Target, AAEL004915-PA from Aedini: MSLNVRLVGLVVVMLFGIQHNRVAAYQDAFTTTELSYSFGRRADADVLCFEKQLVKGTTLPATISQTQATNIRYITLVADKYYKDGFRATVTPALPVMATNVRVDGKPVLPYSILIQFWCAP

Starting nanobody (both chains numbered sequentially): EVQLVESGGGLVQPGGSLTLSCAASGFTFSSYDMAWYRQAPGKKRELVAYIFDDGDTYYMKSVKGRFTISRDNAKNSVYLQMNSLRAEDTAVYYCAAIDDFTWEEYWGQGTLVTVSS

The predicted pose of the binder on its target:
């Protein structure tokens, strides 16, 4: 007998604040869904280089492609509220890179908004 | 085994109305999202209306205000009320059930709606 586990509410609460390096998110990306994702590692000097909101009602899967002048080092995806069903996110190629794609999978219609932020080397 | 059986399609004049029904079996209906998709000849299948297991709804732009999706968990059924029909609504309409955990979509065989004068 196998236990089916959904990682809703196990996502580390992200501190929105002054210190960039205080946040760590642990992820098991295979069979689980979450409401918050972090990829790569943020450095104090990194700058926000791209931001996009996937609004409630967005059809999934969705792909966000970015090419930046410096390395993208850190990407976050954060749902705007708690919901019982999370999403899946993948970043290909893996960070750090100057160009990558973020793929968001989930229900065919997104029941909440997701804020996606890319942080680049200065 | 998931089974979805659509009914209610037919020929209707522009401006007319139809109600599509979908009877579901083989799963815990109240815990699945349900949807209607359509496929016109030579086109890709597209989402028309979506109803979450909590009853919240979403519609494609071209049908919002004209179509209403609803569900009856006691009858394991989902409905699509189509009003103010237009020729571009002509398509095969498919009922779909979305697995809460895997997001796998299960489909019926479809029912044809023809909007023609």
């Amino acid at each position: 007998m196998s236990l089916n586990v959904r990682l809703v509410g196990l996502v580390v609460v992200m501190l929105f604040g002054i210190q960039h390096n205080r946040v760590a998110a642990y992820q098991d990306a295979f069979t689980t869904t979450e409401l918050s994702y972090s990829f790569g590692r943020r450095a104090d000097a990194d700058v926000l280089c791209f931001e996009k909101q996937l609004v409630k009602g967005t059809t999934l899967p969705a792909t966000i492609s970015q090419t930046q002048a410096t390395n993208i080092r850190y990407i976050t995806l954060v749902a705007d509220k708690y919901y019982k069903d999370g999403f899946r996110a993948t970043v290909t190629p893996a960070l750090p890179v100057m160009a990558t794609n973020v793929r968001v999978d989930g229900k065919p219609v997104l029941p909440y908004s997701i804020l996606i932020q890319f942080w680049c080397a200065p | 085994e998931v089974q979805l059986v659509e009914s209610g399609g037919g020929l209707v004049q522009p401006g007319g109305s139809l109600t599509l029904s979908c009877a579901a079996s083989g799963f815990t209906f109240s815990s699945y999202d349900m949807a209607w998709y359509r496929q016109a000849p030579g086109k890709k299948r597209e989402l028309v209306a979506y109803i979450f297991d909590d009853g919240d709804t979403y519609y494609m732009k071209s049908v919002k205000g004209r179509f209403t999706i609803s569900r009856d968990n006691a009858k394991n059924s989902v409905y699509l009320q189509m009003n103010s029909l237009r020729a571009e609504d002509t398509a095969v309409y498919y009922c779909a059930a979305i697995d809460d955990f895997t997001w796998e979509e299960y489909w019926g065989q479809g029912t044809l709606v023809t909007v023609s004068s």

All structures and binding effects described here were computed, and none were measured.

## Round 1: D100->Q

If tested, D100->Q was expected to come out about level with the starting design, which remained the reference. In the binder's CDR3 loop, D100 had formed a salt bridge with target K107 while sitting near the like charge of target D85. Neutral glutamine made no stable contact, so the lost attraction and the relieved repulsion may have cancelled.

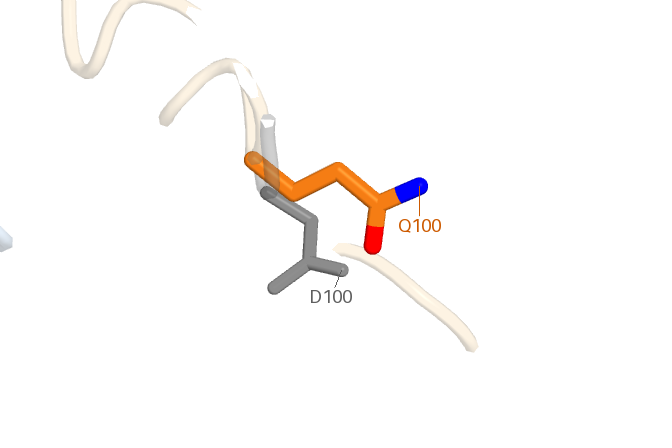
D100->Q with the old binder laid onto the new pose, the old side chain gray and the new orange; target residues, otherwise blue, are too distant to appear. In every panel, a dashed line is a polar contact in that particular model; the text counts only contacts that most of the models share.

## Round 2: D33->W/D100->Y

The predicted affinity of D33->W/D100->Y was far lower than that of the reference. Binder D33, in CDR1, and D100 had both paired with target K107, and the variant could not be placed reliably on the target. Bulky aromatics probably made poor replacements for the acids around that lysine, though neither substitution was tried alone.

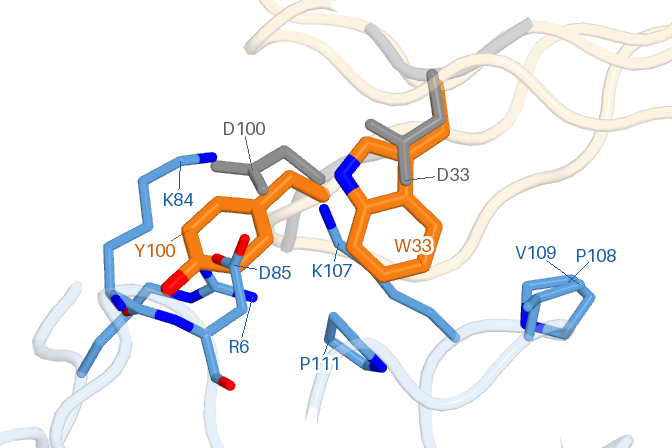
D33->W/D100->Y laid onto the earlier pose, with target residues including K84, D85 and K107.

## Round 3: D56->E/E105->I

The computed outcome of D56->E/E105->I was a gain in binding, and the variant became the reference. In CDR2, the longer E56 kept the salt bridge to target K56. In CDR3, I105 only grazed target P108, as the glutamate had. Better reach toward the lysine or a less polar neighbour for the proline could have helped, but the similar contacts left the cause open.

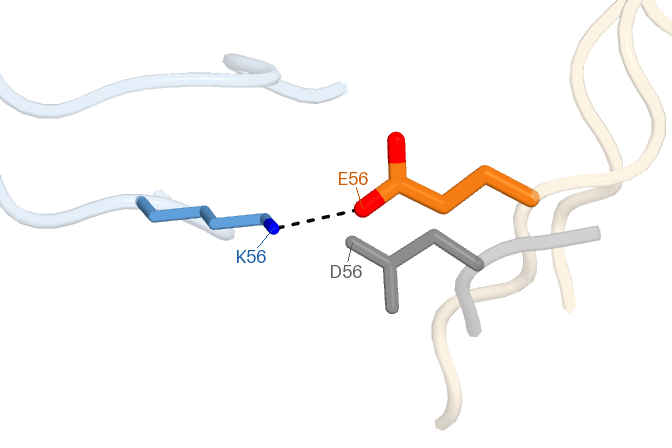
D56->E beside target K56.

## Round 4: Y50->R/W103->P

Modelling Y50->R/W103->P suggested much poorer binding than the reference. Binder Y50, in CDR2, had rested against target P108 and V109, while W103, in CDR3, lay across target R88, D105, G106 and K107. No convincing complex emerged for the variant. Arginine brought charge to a nonpolar patch, and proline removed a broad ring while constraining the backbone, so either could have been responsible.

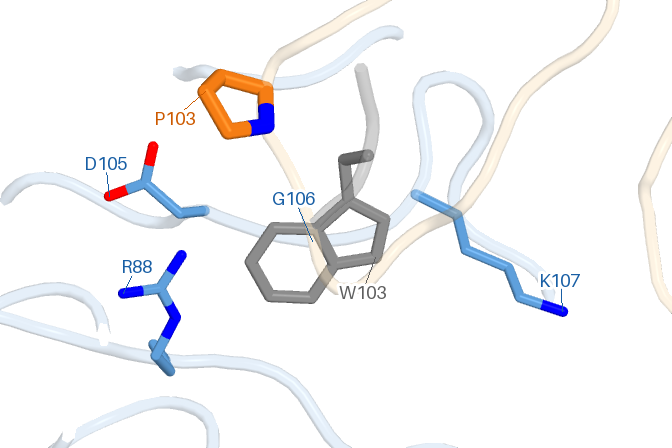
W103->P laid onto the earlier pose, with target R88, D105, G106 and K107.

## Round 5: F52->T/D100->K

Between the reference and F52->T/D100->K, the better predicted binder was the reference. In CDR2, F52 had covered target V109 and P111, whereas the smaller threonine found no lasting partner. Binder K100 gave up the salt bridge to target K107 and only brushed target D85. A new salt bridge from binder D54 to target K84 apparently did not make up for these losses.

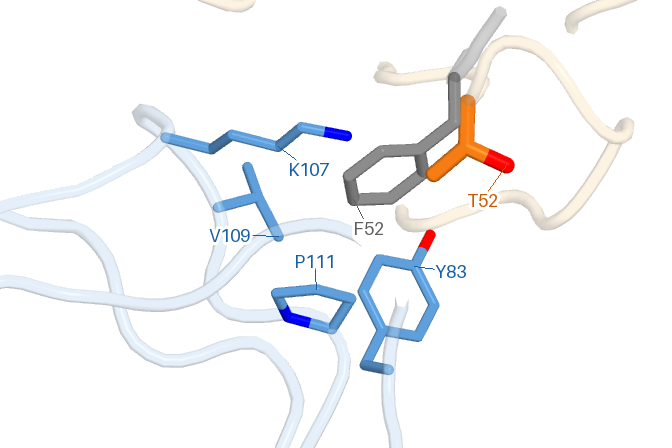
F52->T with target Y83, K107, V109 and P111.

## Round 6: F52->L

The change was F52->L, and the predicted effect was a tighter hold on the target. Leucine kept the contact with target P111 but dropped the one with V109, so the gain did not come from touching more residues. A branched, nonpolar side chain may simply have fitted more comfortably in this version of the binder. The variant became the reference.

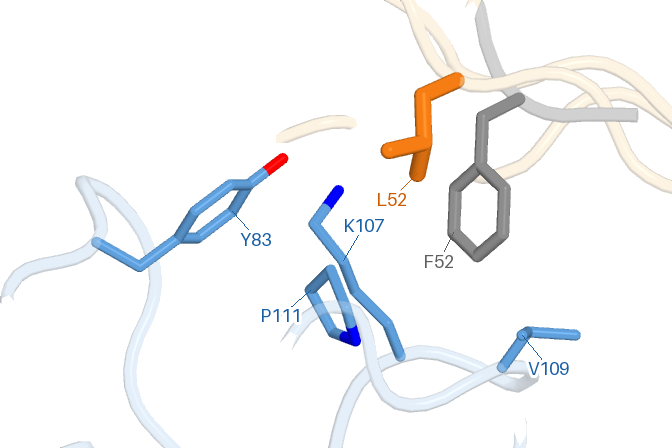
F52->L with target Y83, K107, V109 and P111.

## Round 7: E56->S/Y58->E

In a test, E56->S/Y58->E was expected to fall far behind the reference. Binder E56 had paired with target K56, and its CDR2 neighbour Y58 had lain against target K56, G57 and V109. The variant had no dependable binding arrangement. Moving the acid along the loop apparently could not replace the combination of a salt bridge and an aromatic ring.

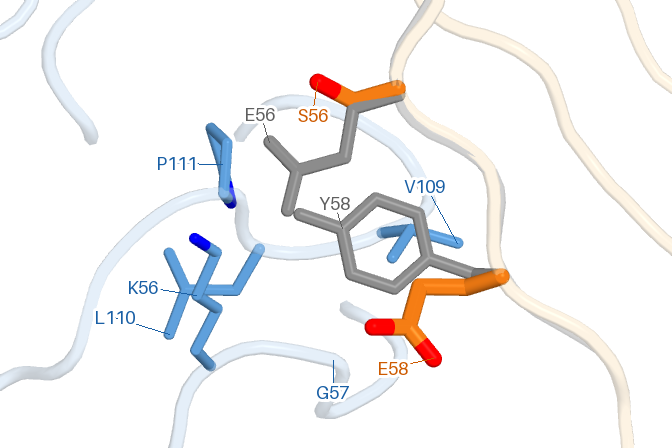
E56->S/Y58->E laid onto the earlier pose, with target residues including K56, G57 and V109.

## Round 8: L52->F/I105->V

The modelled affinity of L52->F/I105->V was lower than that of the reference. Binder F52 regained target V109 alongside P111, and binder W103 picked up target G86. However, binder I105 had by now settled against target P108, and the shorter valine lost that contact. Reduced reach was a plausible cause, but it could not be separated from the return of phenylalanine.

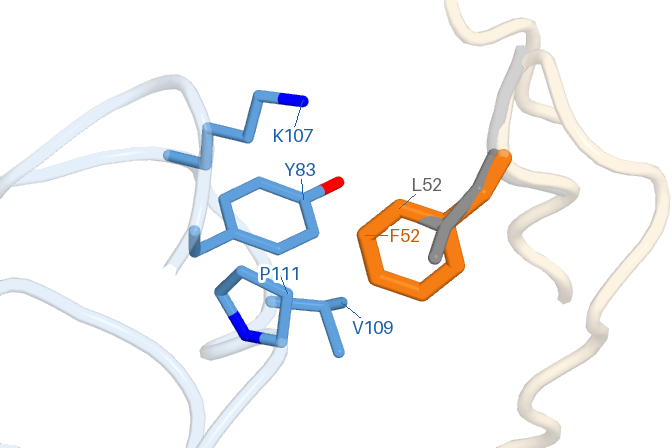
L52->F with target Y83, K107, V109 and P111.

## Round 9: D33->E/F101->H

The predicted outcome of D33->E/F101->H was a large loss of binding relative to the reference. Binder D33 had paired with target K107, and F101, in CDR3, had leaned on target F30. The variant's position on the target was uncertain, even though glutamate preserved the charge. Either the acid's length mattered, or the more polar histidine replaced phenylalanine poorly, or both.

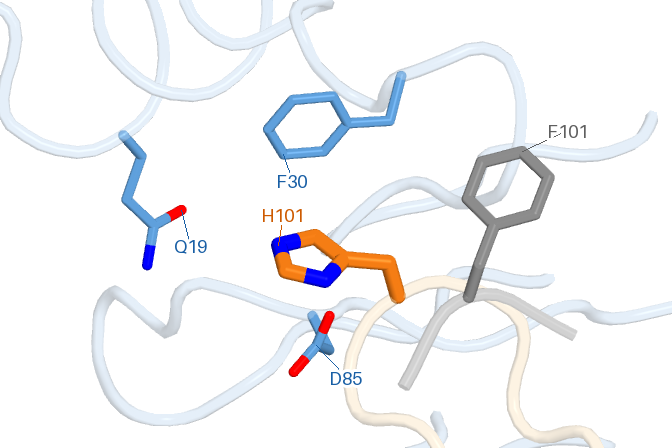
F101->H with target Q19, F30 and D85.

## Round 10: Y50->M/D53->Y

Calculations on Y50->M/D53->Y pointed to far weaker binding than the reference. Flexible methionine replaced the binder ring that had met target P108 and V109, and tyrosine replaced the CDR2 acid that had paired with target K84. With no trustworthy model of the bound variant, lost packing and lost charge pairing both remained possible explanations.

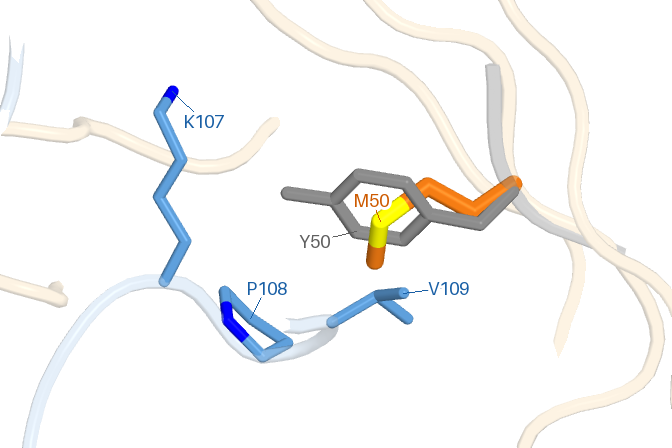
Y50->M laid onto the earlier pose, with target K107, P108 and V109.

## Round 11: D53->M/W103->Q

Of the reference and D53->M/W103->Q, the reference was by far the better predicted binder. Methionine could not reproduce the salt bridge from binder D53 to target K84. Glutamine offered much less surface than binder W103, which had spanned target T33, D85, R88, G106 and K107. Either loss might explain why the variant found no clear place on the target.

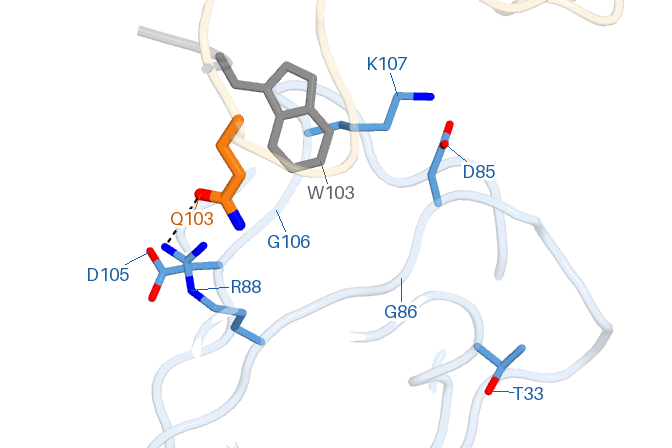
W103->Q with target residues including T33, D85, R88 and K107.

## Round 12: L52->D

With L52->D, the binder's computed hold on the target was much looser than the reference's. Leucine had sat against target P111, but aspartate only skimmed target Y83, and the binder shifted. Binder D54 gained a salt bridge to target K84 and binder W103 reached target D105, without rescuing the design. A charge was probably unwelcome beside the target's nonpolar V109 and P111, where it would shed water without gaining a partner.

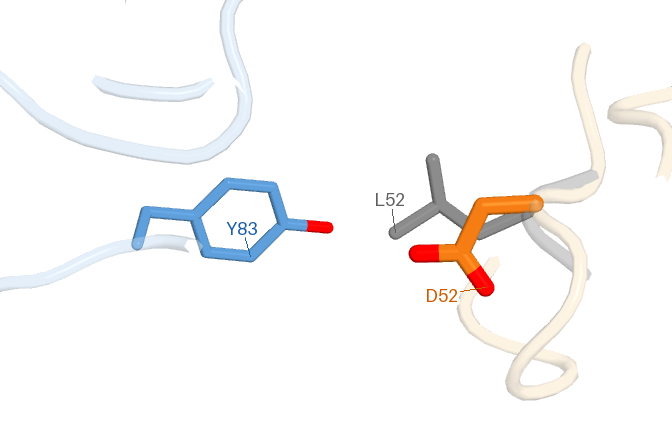
L52->D with the old binder laid onto the new pose, showing target Y83.

## Round 13: D99->E/D100->S

If tested, D99->E/D100->S was expected to come out ahead of the reference, and it was carried forward. Binder position 99 had no consistent target contact before or after, and S100 merely brushed target D85, as D100 had in the outgoing reference.

The new contacts lay further along CDR3. Binder F101 settled against target D85 and made a backbone hydrogen bond to it, and binder W103 also hydrogen bonded to that residue. Removing a nearby negative charge may have helped the loop engage D85. Since D100->Q had made little difference, serine's small size or the change at 99 may also have mattered.

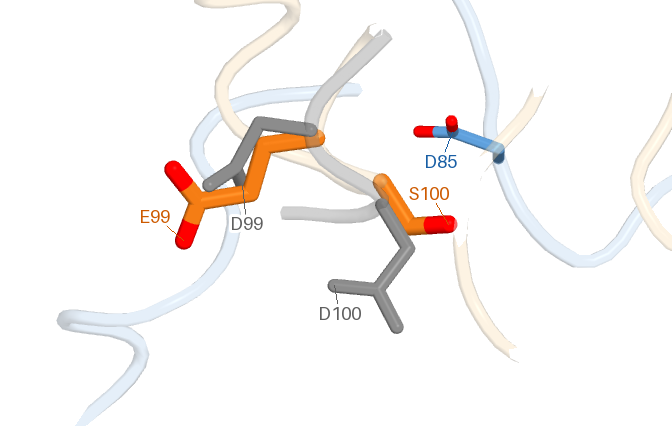
D99->E/D100->S near target D85.

## Round 14: L52->D/S100->D

Modelling L52->D/S100->D suggested poorer binding than the new reference. Binder D52 lost leucine's contact with target P111 and found no regular replacement. Binder D100 recovered the salt bridge to target K107, along with the unfavourable approach to target D85. The result agreed with the earlier cost of aspartate at 52, although each substitution's share was unclear.

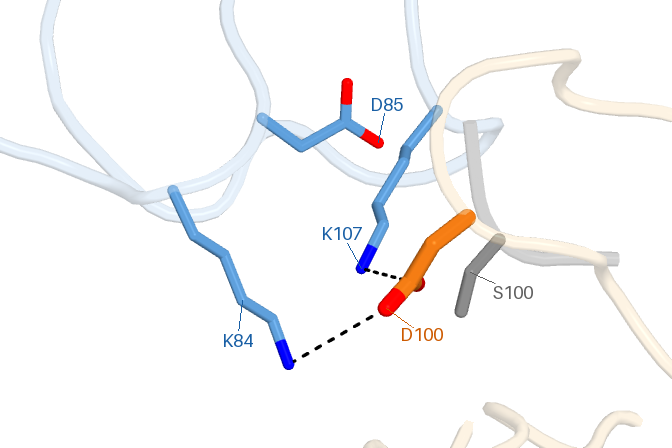
S100->D with target K84, D85 and K107.

## Round 15: D33->Q/W103->S

Between D33->Q/W103->S and the reference, the predictions strongly favored the reference. Glutamine removed the charge that binder D33 had offered target K107. Serine removed the W103 ring, which had covered target T33, F87, R88 and D105 through K107 and hydrogen bonded to target D85. The variant could not be positioned with confidence, as with every earlier pair that altered either binder residue.

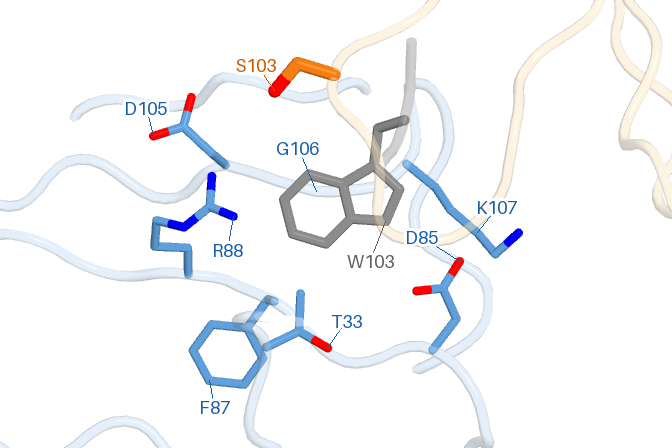
W103->S laid onto the earlier pose, with target residues including D85, F87, R88 and K107.

## Round 16: L52->F

The change was L52->F, and the predicted hold was neither clearly tighter nor looser, so the reference kept leucine. Phenylalanine again touched target V109 as well as P111. Leucine's advantage from round 6 did not reappear with the altered CDR3, suggesting that the choice between these nonpolar side chains depended on the rest of the binder.

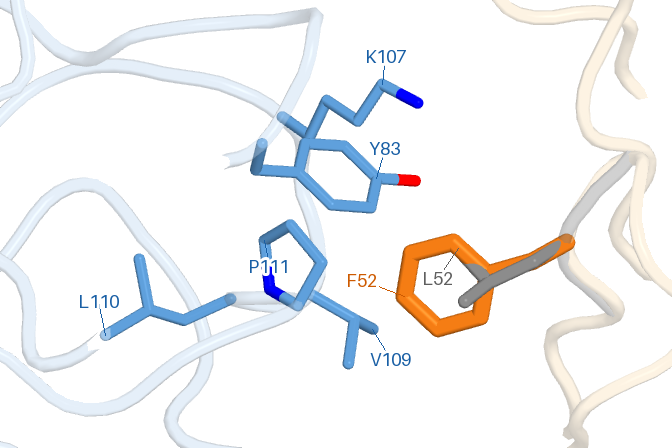
L52->F with the old binder laid onto the new pose, showing target residues including Y83, V109 and P111.

## Round 17: Y50->S

In a test, Y50->S was expected to trail the reference. Tyrosine had pressed against target P108 and V109, whereas serine scarcely reached V109. CDR3 contacts also changed, with binder W103 trading target T33 for T32 and binder F101 picking up target T33. This single substitution suggested that the nonpolar patch benefited from tyrosine's broad ring.

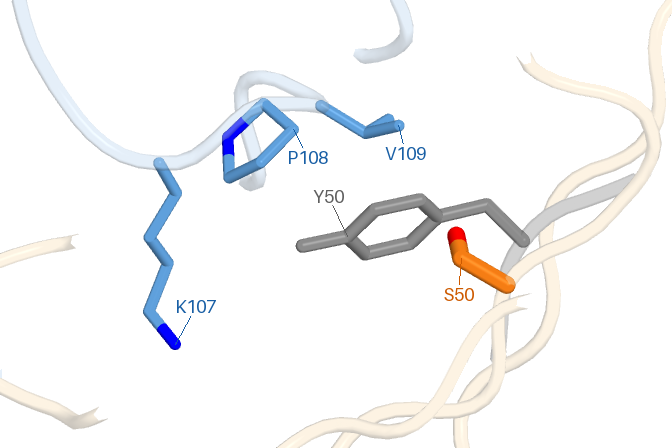
Y50->S with target K107, P108 and V109.

## What this target wants

The best design came from round 13. It carried F52->L/D56->E/D99->E/D100->S/E105->I and was predicted to bind far better than the starting nanobody, with a confidently modelled interface.

Final sequence: EVQLVESGGGLVQPGGSLTLSCAASGFTFSSYDMAWYRQAPGKKRELVAYILDDGETYYMKSVKGRFTISRDNAKNSVYLQMNSLRAEDTAVYYCAAIESFTWEIYWGQGTLVTVSS

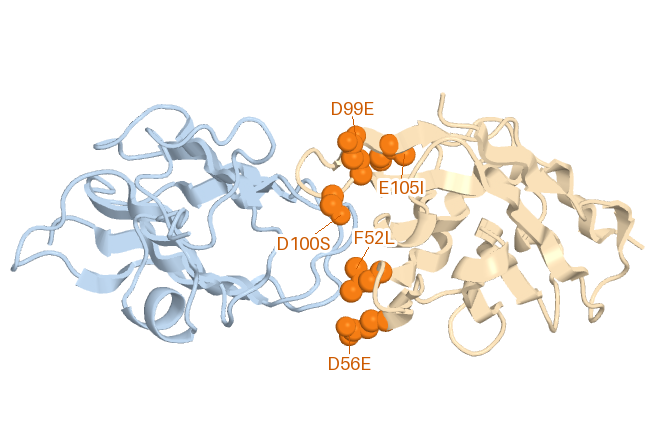
The final complex, with the target pale blue, the binder pale orange and side chains that differ from the start as orange spheres.

The predictions favored acids facing the target's lysines: binder D33 with K107, D53 with K84, and E56 with K56. Along the target's P108 to P111 loop, they favored aromatic or nonpolar side chains, supplied by binder Y50, Y58, I98 and either leucine or phenylalanine at 52.

In CDR3, the preferred design spread W103 across target T33, F87, R88 and D105 through K107. Binder F101 and W103 hydrogen bonded to target D85, with a small, neutral serine nearby at binder position 100.

The clearest things to avoid were an acid at binder position 52 and a small polar residue at 50. Replacing binder D33, D53, Y58, F101 or W103 always came with a large predicted loss, but those residues were only changed in paired substitutions, so their individual importance remained an inference.